# A nanobody against a four helix bundle protein, side chain by side chain

We begin with a nanobody that sits against a largely helical surface of its target, a four helix bundle protein from Bacteroidota, using all three CDR loops and part of its framework. Every structure and binding outcome here is a computer prediction, not a measurement.

The target sequence: MAFSNFKKWAAYAKSFKLATDIFRLSISFPKEEKYSLTDQVRRSSRSVCANLAEAFWKRRYPKHFVSKLTDCAGENAETQVWLDFALQSGYITEESHNALTRQAEEVGRLLTWMMNNPQQFELRK

The starting binder: EVQLLESGGGEVQPGGSLRLSCAASGFTISTDIMSWYRQAPGKQREWVSTILEDGTIHYAESVKGRFTISRDNAKNTLYLQMSSLRAEDTAVYYCAAFVFLGGPGDAQRYWGQGTLVTVKP

Folding the sequences together gives this model.
């Protein structure tokens, strides 16, 4: 059995790519943001992935599973807020912002689907 | 109006094959999440398979390797190819759509009427 079964989830793959793309783009953000916007957007986008890994181990209890997924949804929404500030501040182009927003919205749809279909993720009895 | 219409059910011998179809109208199946469920007599409806927007596919363990979900976007139709059928696969099979209305957190589920699959003992 693979310890990384949550890594096969579409939500994990998409959120991991989003976080990685954000990291690479944020390398060019101003030093003034190092401990603020840059730190925050990296933290929130990575937290979606980390919380998905935690949700994997909560699948036995559907309410706990869904509760953890709402944490994922919160972090994903927070990431979108930081991307909006990055755009408004001139750190990313509108083209980059649109691409990252589309990725975050796809993650959001997957999280919504998971939260509304916890039975699809239950352990076999 | 969202509508889902299943077809292709019937009787089959153990080890046999069937292909179920689900014709969708009122929405575009390629932009939403499509699933198959089944309900055996006296049992709760159980999930069978899901195909995501990007084409990623998930199966319940009980059908993995024997069932194949697919879609034909031009025909707006979802399929379930069933093979190596067993008595335990006898059920009414339902198509389901998880449709996003105005944004990622605003979704609604729709059900078809179902199609009966009977695997003879």
């Amino acid at each position: 059995m693979a310890f990384s079964n949550f890594k096969k989830w579409a939500a994990y793959a998409k959120s991991f790519k989003l976080a990685t793309d954000i990291f690479r783009l944020s390398i060019s953000f101003p030093k003034e943001e190092k401990y603020s916007l840059t730190d925050q957007v990296r933290r929130s986008s990575r937290s979606v992935c980390a919380n998905l890994a935690e949700a994997f181990w909560k699948r036995r209890y559907p309410k706990h599973f869904v509760s953890k997924l709402t944490d994922c949804a919160g972090e994903n929404a927070e990431t979108q807020v930081w991307l909006d500030f990055a755009l408004q501040s001139g750190y990313i182009t509108e083209e980059s912002h649109n691409a990252l927003t589309r990725q975050a919205e796809e993650v959001g749809r997957l999280l919504t689907w998971m939260m509304n279909n916890p039975q699809q993720f239950e352990l076999r009895k | 109006e969202v509508q889902l219409l299943e077809s292709g059910g019937g009787e089959v011998q153990p080890g046999g094959s069937l292909r179920l179809s689900c014709a969708a109208s009122g929405f575009t199946i390629s932009t939403d999440i499509m699933s198959w469920y089944r309900q055996a007599p006296g049992k709760q409806r159980e999930w069978v398979s899901t195909i995501l927007e990007d084409g990623t596919i998930h199966y319940a363990e009980s059908v993995k390797g024997r069932f194949t979900i697919s879609r034909d976007n031009a025909k707006n139709t979802l399929y379930l190819q069933m093979s190596s059928l067993r008595a335990e696969d006898t059920a009414v099979y339902y198509c389901a759509a998880f449709v996003f209305l105005g944004g990622p957190g605003d979704a609604q589920r729709y059900w078809g009427q179902g199609t009966l699959v009977t695997v003879k003992p």

Residues are numbered sequentially along each chain, not by an antibody scheme.

Look first at the target's W113, which is surrounded by the binder's I33, T50, L52 and F98. Nearby, the binder's Y37, W47 and T50 hydrogen-bond to target Q120. Back along the helix, target R109 lies against the binder's F100 and P104 and forms a salt bridge with its E53, while binder D54 pairs with target K14. Every replacement we discuss is in the binder, which happens to have an R109 of its own.

## 1. E53→W

We start with E53→W in CDR2, and predicted binding is stronger. The glutamate rests against target R109 and pairs with its charge. Tryptophan gives up that salt bridge, but it spreads across the target's E106, R109 and L110 and hydrogen-bonds to E106. A broad ring apparently suits this stretch of helix better than the charge pair does. This mutant becomes the best design so far.

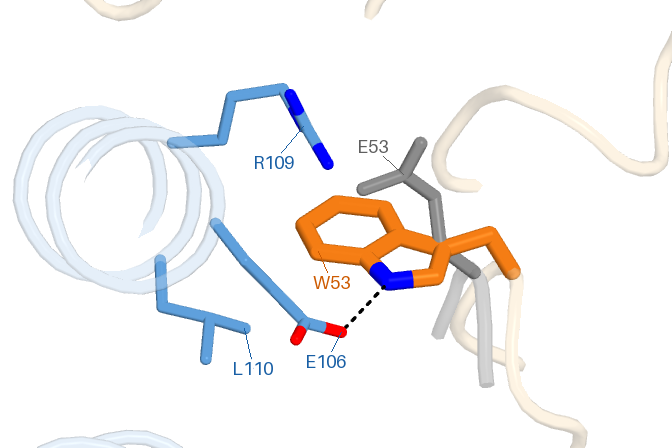
E53→W beside target E106, R109 and L110, with the old side chain in gray, the new one in orange and target residues in blue. Here and below, any dashes link polar atoms that lie close in one sampled model; some don't hold up in repeat predictions, and the text doesn't count them.

## 2. W53→Y and F100→Y

Now take W53→Y together with F100→Y in CDR3. Predicted binding is far weaker. In the best design so far, W53 covers target E106, R109 and L110, while F100 lies against target R109 and T112. The mutant cannot be placed reliably on the target, so we have no new contacts to compare. The smaller ring at 53, the added hydroxyl at 100, or both could be responsible.

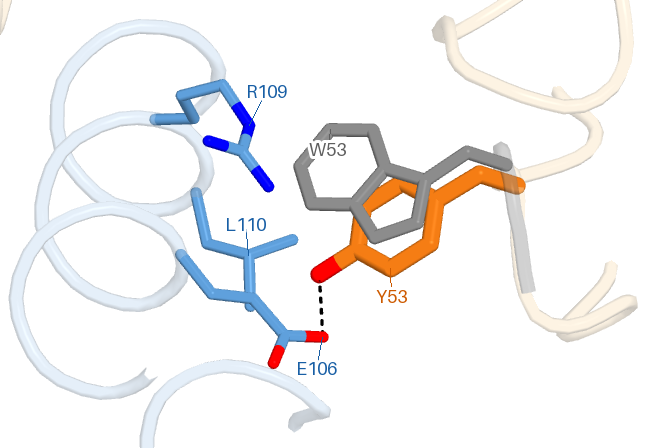
W53→Y, shown with target E106, R109 and L110.

## 3. W53→N and F100→Y

Pairing W53→N with F100→Y also gives much weaker predicted binding. Again, no trustworthy arrangement of the complex emerges. Asparagine is small and polar, and seems unlikely to cover the helix as tryptophan does. But this mutant shares F100→Y with the previous one, so we cannot pin either result on position 53.

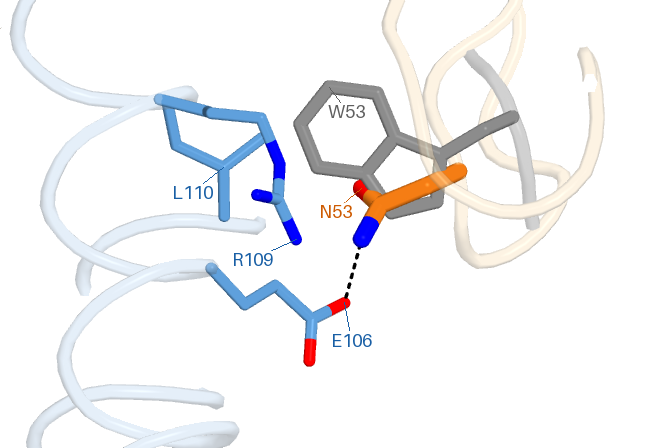
W53→N, shown with target E106, R109 and L110.

## 4. I33→V and P104→H

With I33→V in CDR1 and P104→H in CDR3, predicted binding is about the same. Valine touches target W113, as isoleucine does. Proline lies against target E105, G108 and R109 and makes a backbone hydrogen bond to T112, whereas histidine retains only E105. The salt bridge from binder D54 to target K14 also disappears. The contacts do not explain why these losses cost so little. Neither replacement is kept.

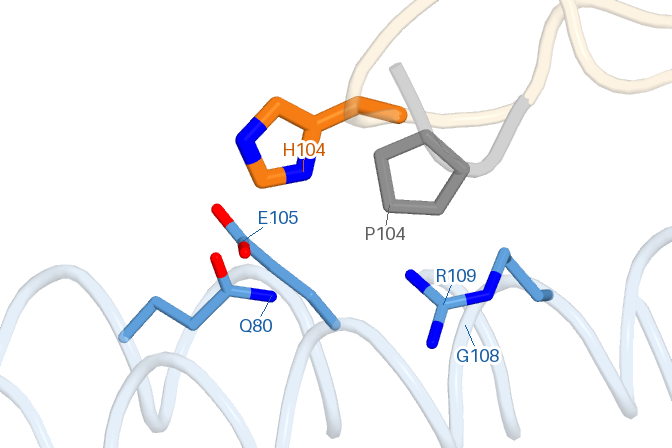
P104→H among target Q80, E105, G108 and R109.

## 5. I33→V and R109→N

Here I33→V comes with R109→N in the binder's CDR3, and the pair strengthens predicted binding. Valine stays against target W113. The arginine hydrogen-bonds to target N117 and the backbone of N116, while asparagine keeps only the bond to N117.

Elsewhere, binder S35 gains a hydrogen bond to target Q120, binder Y37 trades its bond to target N117 for packing against Q119, and binder E61 leaves target R124. Perhaps the shorter side chains let the surfaces settle differently, though we cannot credit either alone. Both go forward, joining W53 in the best design so far.

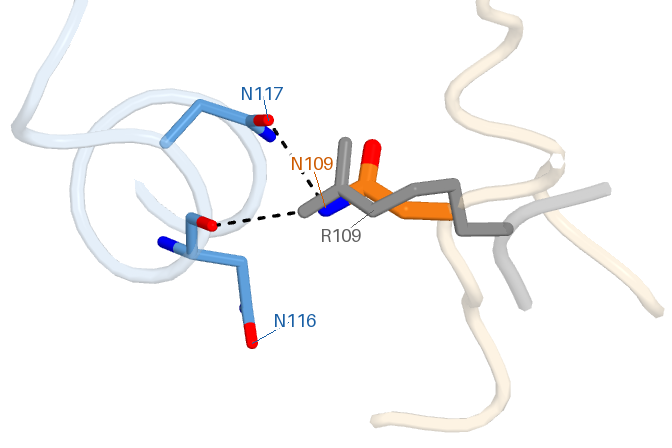
The binder's R109→N next to target N116 and N117.

## 6. S35→Y and F100→L

Next come S35→Y in CDR1 and F100→L, which leave predicted binding far weaker. Leucine preserves the contacts with target R109 and T112. Tyrosine exchanges serine's hydrogen bond to target Q120 for bonds to W113 and N117, and presses against W113 and Q120. Meanwhile, binder Y37 loses its hold on target Q119, and binder W47 loses its bond to target Q120. The bulky ring may be displacing its neighbours, although the leucine could contribute too.

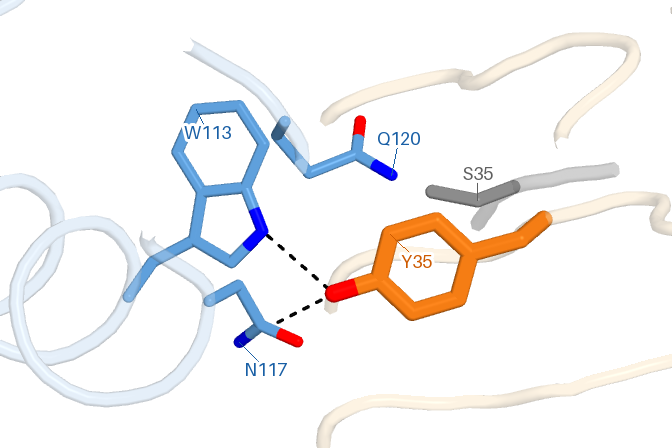
S35→Y with target W113, N117 and Q120.

## 7. F100→T

On its own, F100→T weakens predicted binding. The ring's packing against target R109 and T112 gives way to a hydrogen bond from threonine to that arginine, which also gains a backbone hydrogen bond with binder T31. Because this is a single replacement, we can reasonably infer that the new polar contacts do not make up for the lost nonpolar surface. We keep F100.

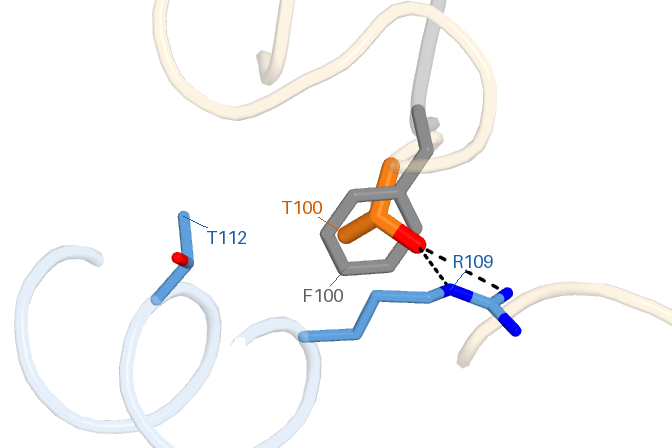
F100→T beside target R109 and T112.

## 8. S35→D and D54→K

What about S35→D with D54→K in CDR2? Predicted binding is much weaker, and the mutant's position on the target is uncertain. Beforehand, S35 bonds to target Q120, and D54 pairs with target K14 while sitting near the negative E106. Lysine might relieve the repulsion from E106, but it would face another positive charge in K14. Aspartate at 35 might bury a charge without a partner. Either could do harm.

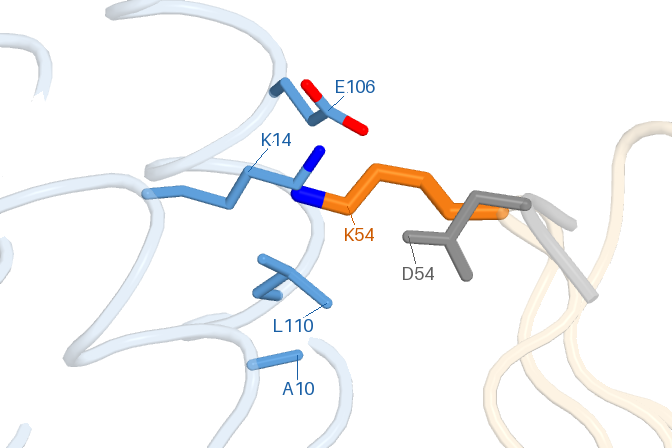
D54→K with target A10, K14, E106 and L110, the mutant overlaid on the earlier design's pose.

## 9. S35→G and T50→V

Combining S35→G with T50→V in CDR2 weakens predicted binding sharply. Serine and threonine each offer a hydroxyl to target Q120. Glycine makes no lasting contact, and valine keeps only the packing against target W113. Binder Y37 also loses its contacts with target Q119. This suggests that the polar network around Q120 matters, without telling us which hydroxyl matters more.

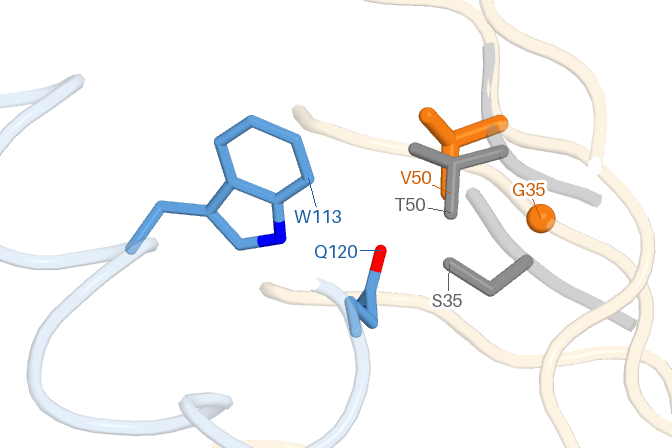
T50→V and S35→G near target W113 and Q120.

## 10. F98→L and F100→I

Two CDR3 rings become aliphatic with F98→L and F100→I, and predicted binding comes out far weaker. Position 98 goes from touching target T112, W113 and N116 to touching only W113. Position 100 keeps target R109 but lets go of T112, and binder N109 loses its bond to target N117.

There are gains, as binder H58 meets target W113 and binder G105 makes a backbone hydrogen bond to target T112. They appear to be a poor exchange for the coverage the two rings provide together.

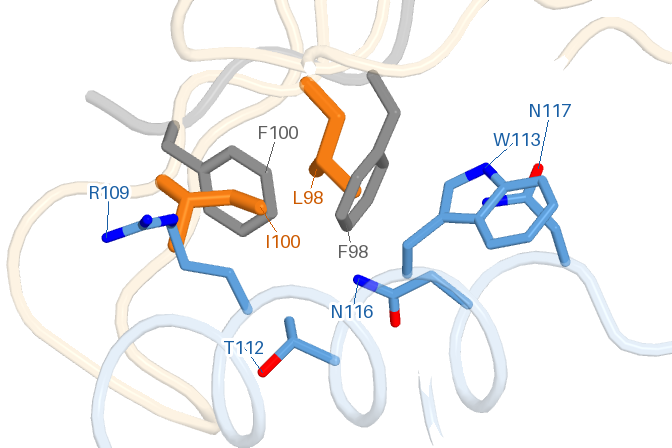
F98→L and F100→I with target R109, T112, W113, N116 and N117.

## 11. F98→S

With F98→S alone, predicted binding is weaker. Serine finds a hydrogen bond to target N117, and binder Y37 gains packing against target Q120, but the ring's contacts with target T112, W113 and N116 are gone. As at position 100, a small polar side chain seems unable to stand in for a broad ring.

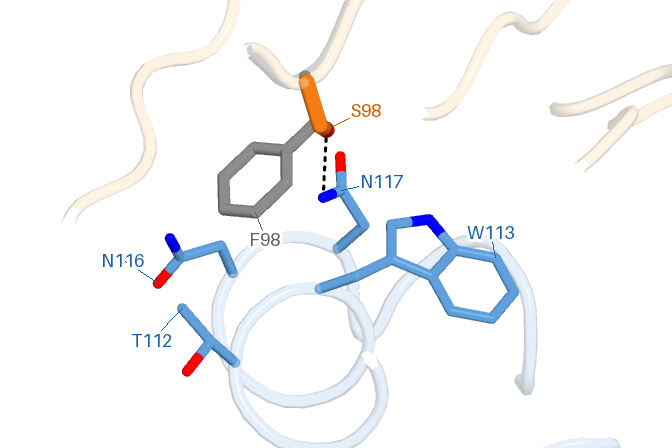
F98→S with target T112, W113, N116 and N117.

## 12. H58→N and F98→Y

This mutant carries H58→N in CDR2 and F98→Y, and predicted binding is essentially unchanged. Histidine only grazes target K8, and asparagine has no consistent partner. Tyrosine preserves phenylalanine's packing and adds a hydrogen bond to target N116, while binder F100 slips off target T112. Position 98 seems to tolerate another aromatic ring, at least in this pairing. The best design so far stays as it is.

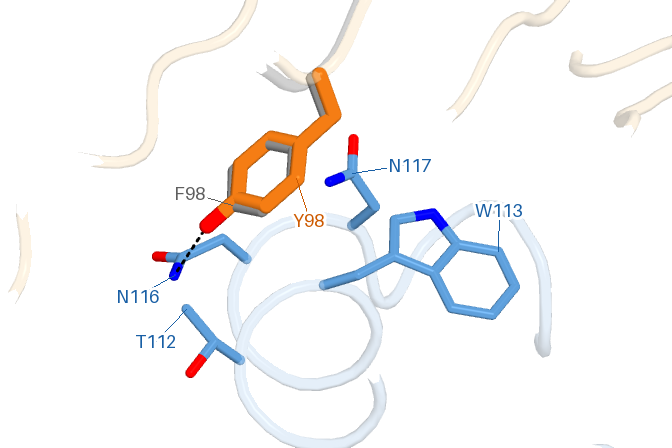
F98→Y with target T112, W113, N116 and N117.

## 13. V33→F

Back in CDR1, V33→F makes predicted binding much weaker. Phenylalanine still touches target W113, as valine does, and now reaches L110 as well. However, binder W53 loses its hydrogen bond to target E106, and binder D54 no longer sits near that glutamate. One plausible reading is that the ring is too large for this space and shifts CDR2.

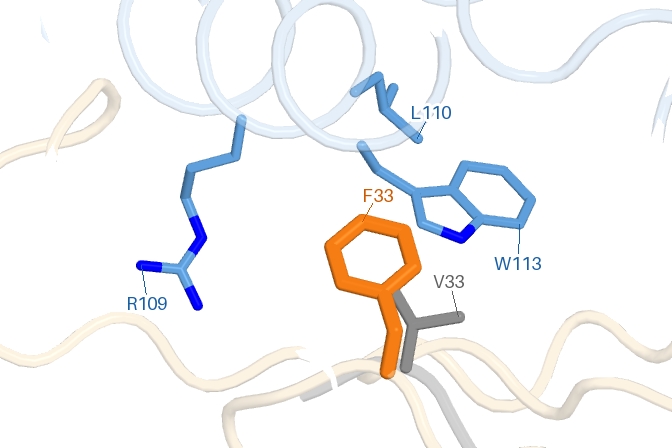
V33→F beside target R109, L110 and W113.

## 14. V33→S and F100→Y

When V33→S accompanies F100→Y, predicted binding is far weaker. There is no dependable structure to show what becomes of valine's contact with target W113, or phenylalanine's with target R109 and T112. Notice that all three mutants we have seen with F100→Y behave this way. That casts suspicion on the added hydroxyl, but each carries a second replacement too.

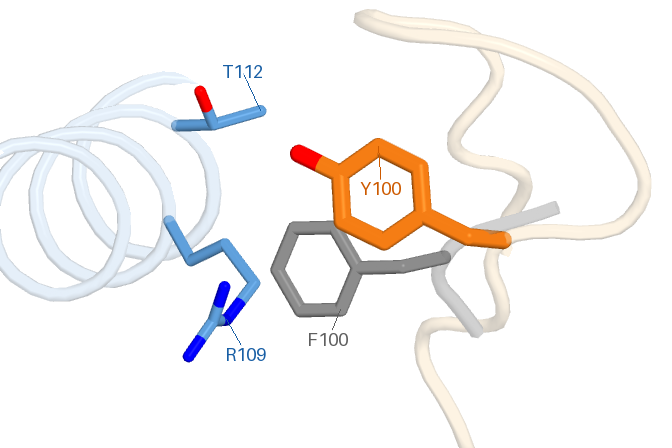
F100→Y with target R109 and T112, the mutant overlaid on the earlier design's pose.

## 15. D32→N and H58→Y

Now consider D32→N in CDR1 with H58→Y. Predicted binding is stronger. Position 32 has no persistent contact with the target before or after. At 58, histidine's glancing touch on target K8 gives way to a tyrosine that hydrogen-bonds to the backbone of target A10 and leans on W113. Bridging two parts of the target is an appealing explanation, though removing the charge at 32 may also help. Both replacements enter the best design so far.

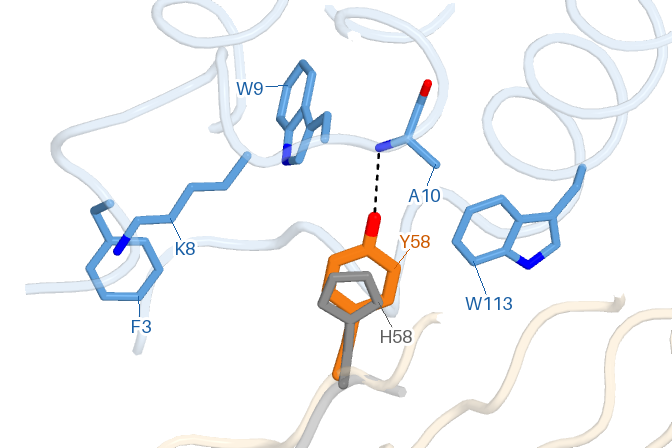
H58→Y among target F3, K8, W9, A10 and W113.

## 16. W53→M

The replacement W53→M gives weaker predicted binding. Methionine touches target L110, but lacks tryptophan's packing against target E106 and R109 and its hydrogen bond to E106. Packing is also lost between binder Y37 and target Q119, and between binder F100 and target T112. Being hydrophobic is apparently not enough here, and the ring's breadth and its NH group may both count. W53 stays.

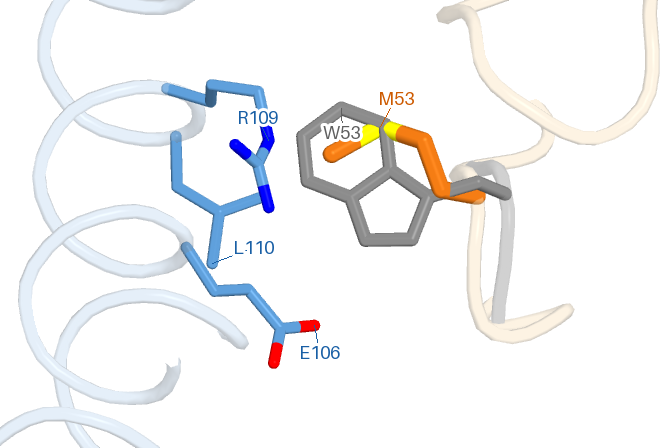
W53→M beside target E106, R109 and L110.

## 17. T50→L

With T50→L, predicted binding weakens. Leucine remains against target W113 but cannot make threonine's hydrogen bond to Q120. Binder S35 loses its bond to Q120 too, and binder Y37 loses its contacts with target Q119. New packing appears near the target's N terminus, where binder W47 meets A2 and F3 and binder Y58 meets F3. That seems insufficient to repay the disrupted polar network.

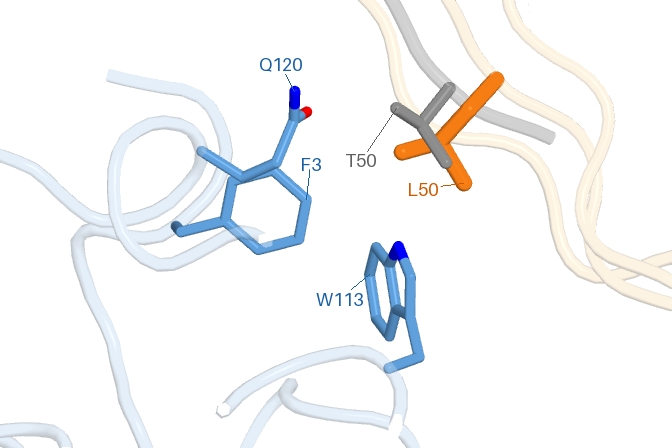
T50→L with target F3, W113 and Q120.

## 18. T28→A and V33→I

Two CDR1 replacements, T28→A and V33→I, leave predicted binding about where it was. Neither side chain at 28 engages the target steadily. Isoleucine rests on target W113 just as valine does, although binder F100 loses its contact with target T112. Position 33 appears to accept either branched side chain, and this mutant is not carried forward.

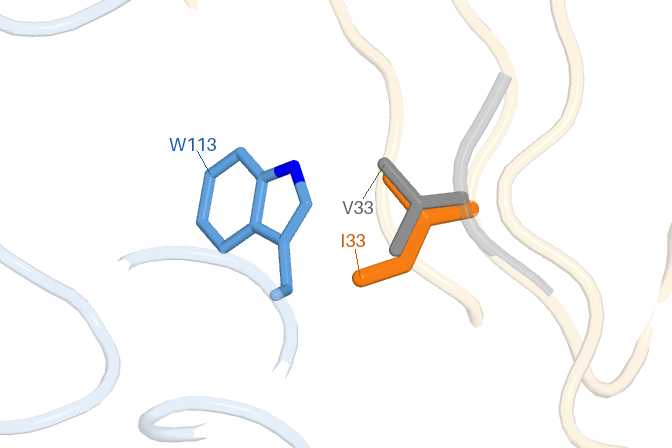
V33→I against target W113.

## The best design overall

Mutant 15 is the best of the series, with far stronger predicted binding than the starting design and a confidently modelled interface. It carries D32→N, I33→V, E53→W, H58→Y and R109→N.

Its sequence: EVQLLESGGGEVQPGGSLRLSCAASGFTISTNVMSWYRQAPGKQREWVSTILWDGTIYYAESVKGRFTISRDNAKNTLYLQMSSLRAEDTAVYYCAAFVFLGGPGDAQNYWGQGTLVTVKP

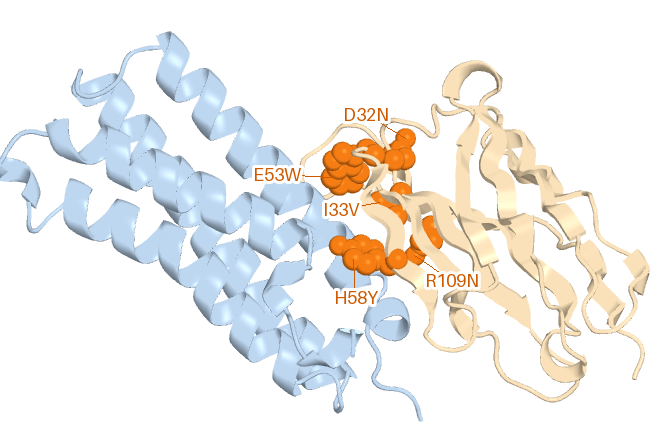
The whole final complex, with the target in pale blue, the binder in pale orange and side chains that differ from the start as orange spheres.

## What this target wants from a binder

The predictions favor broad aromatic coverage of the target helix from E106 to N116. On the binder, that means tryptophan at 53, phenylalanine at 100, and phenylalanine or possibly tyrosine at 98. Around target W113, they favor a compact branched side chain, valine or isoleucine, at binder position 33. Tyrosine at 58 and asparagine at 109 belong to the favored binder as well, though each arrives with a second replacement.

Around target Q119 and Q120, the predictions favor an intact hydrogen-bond network, with small hydroxyl side chains at binder positions 35 and 50 alongside the framework's Y37 and W47. The best design also retains the salt bridge from binder D54 to target K14, whose value is not tested separately.

They argue against a bulky ring at 33, leucine at 50, and trading the rings at 53, 98 or 100 for nonaromatic side chains. With less certainty, they also argue against tyrosine at 100 and against replacing the serine at 35. Several mutants gain a contact and still have weaker predicted binding, so when you see a new contact on this target, check what the binder gives up to make it.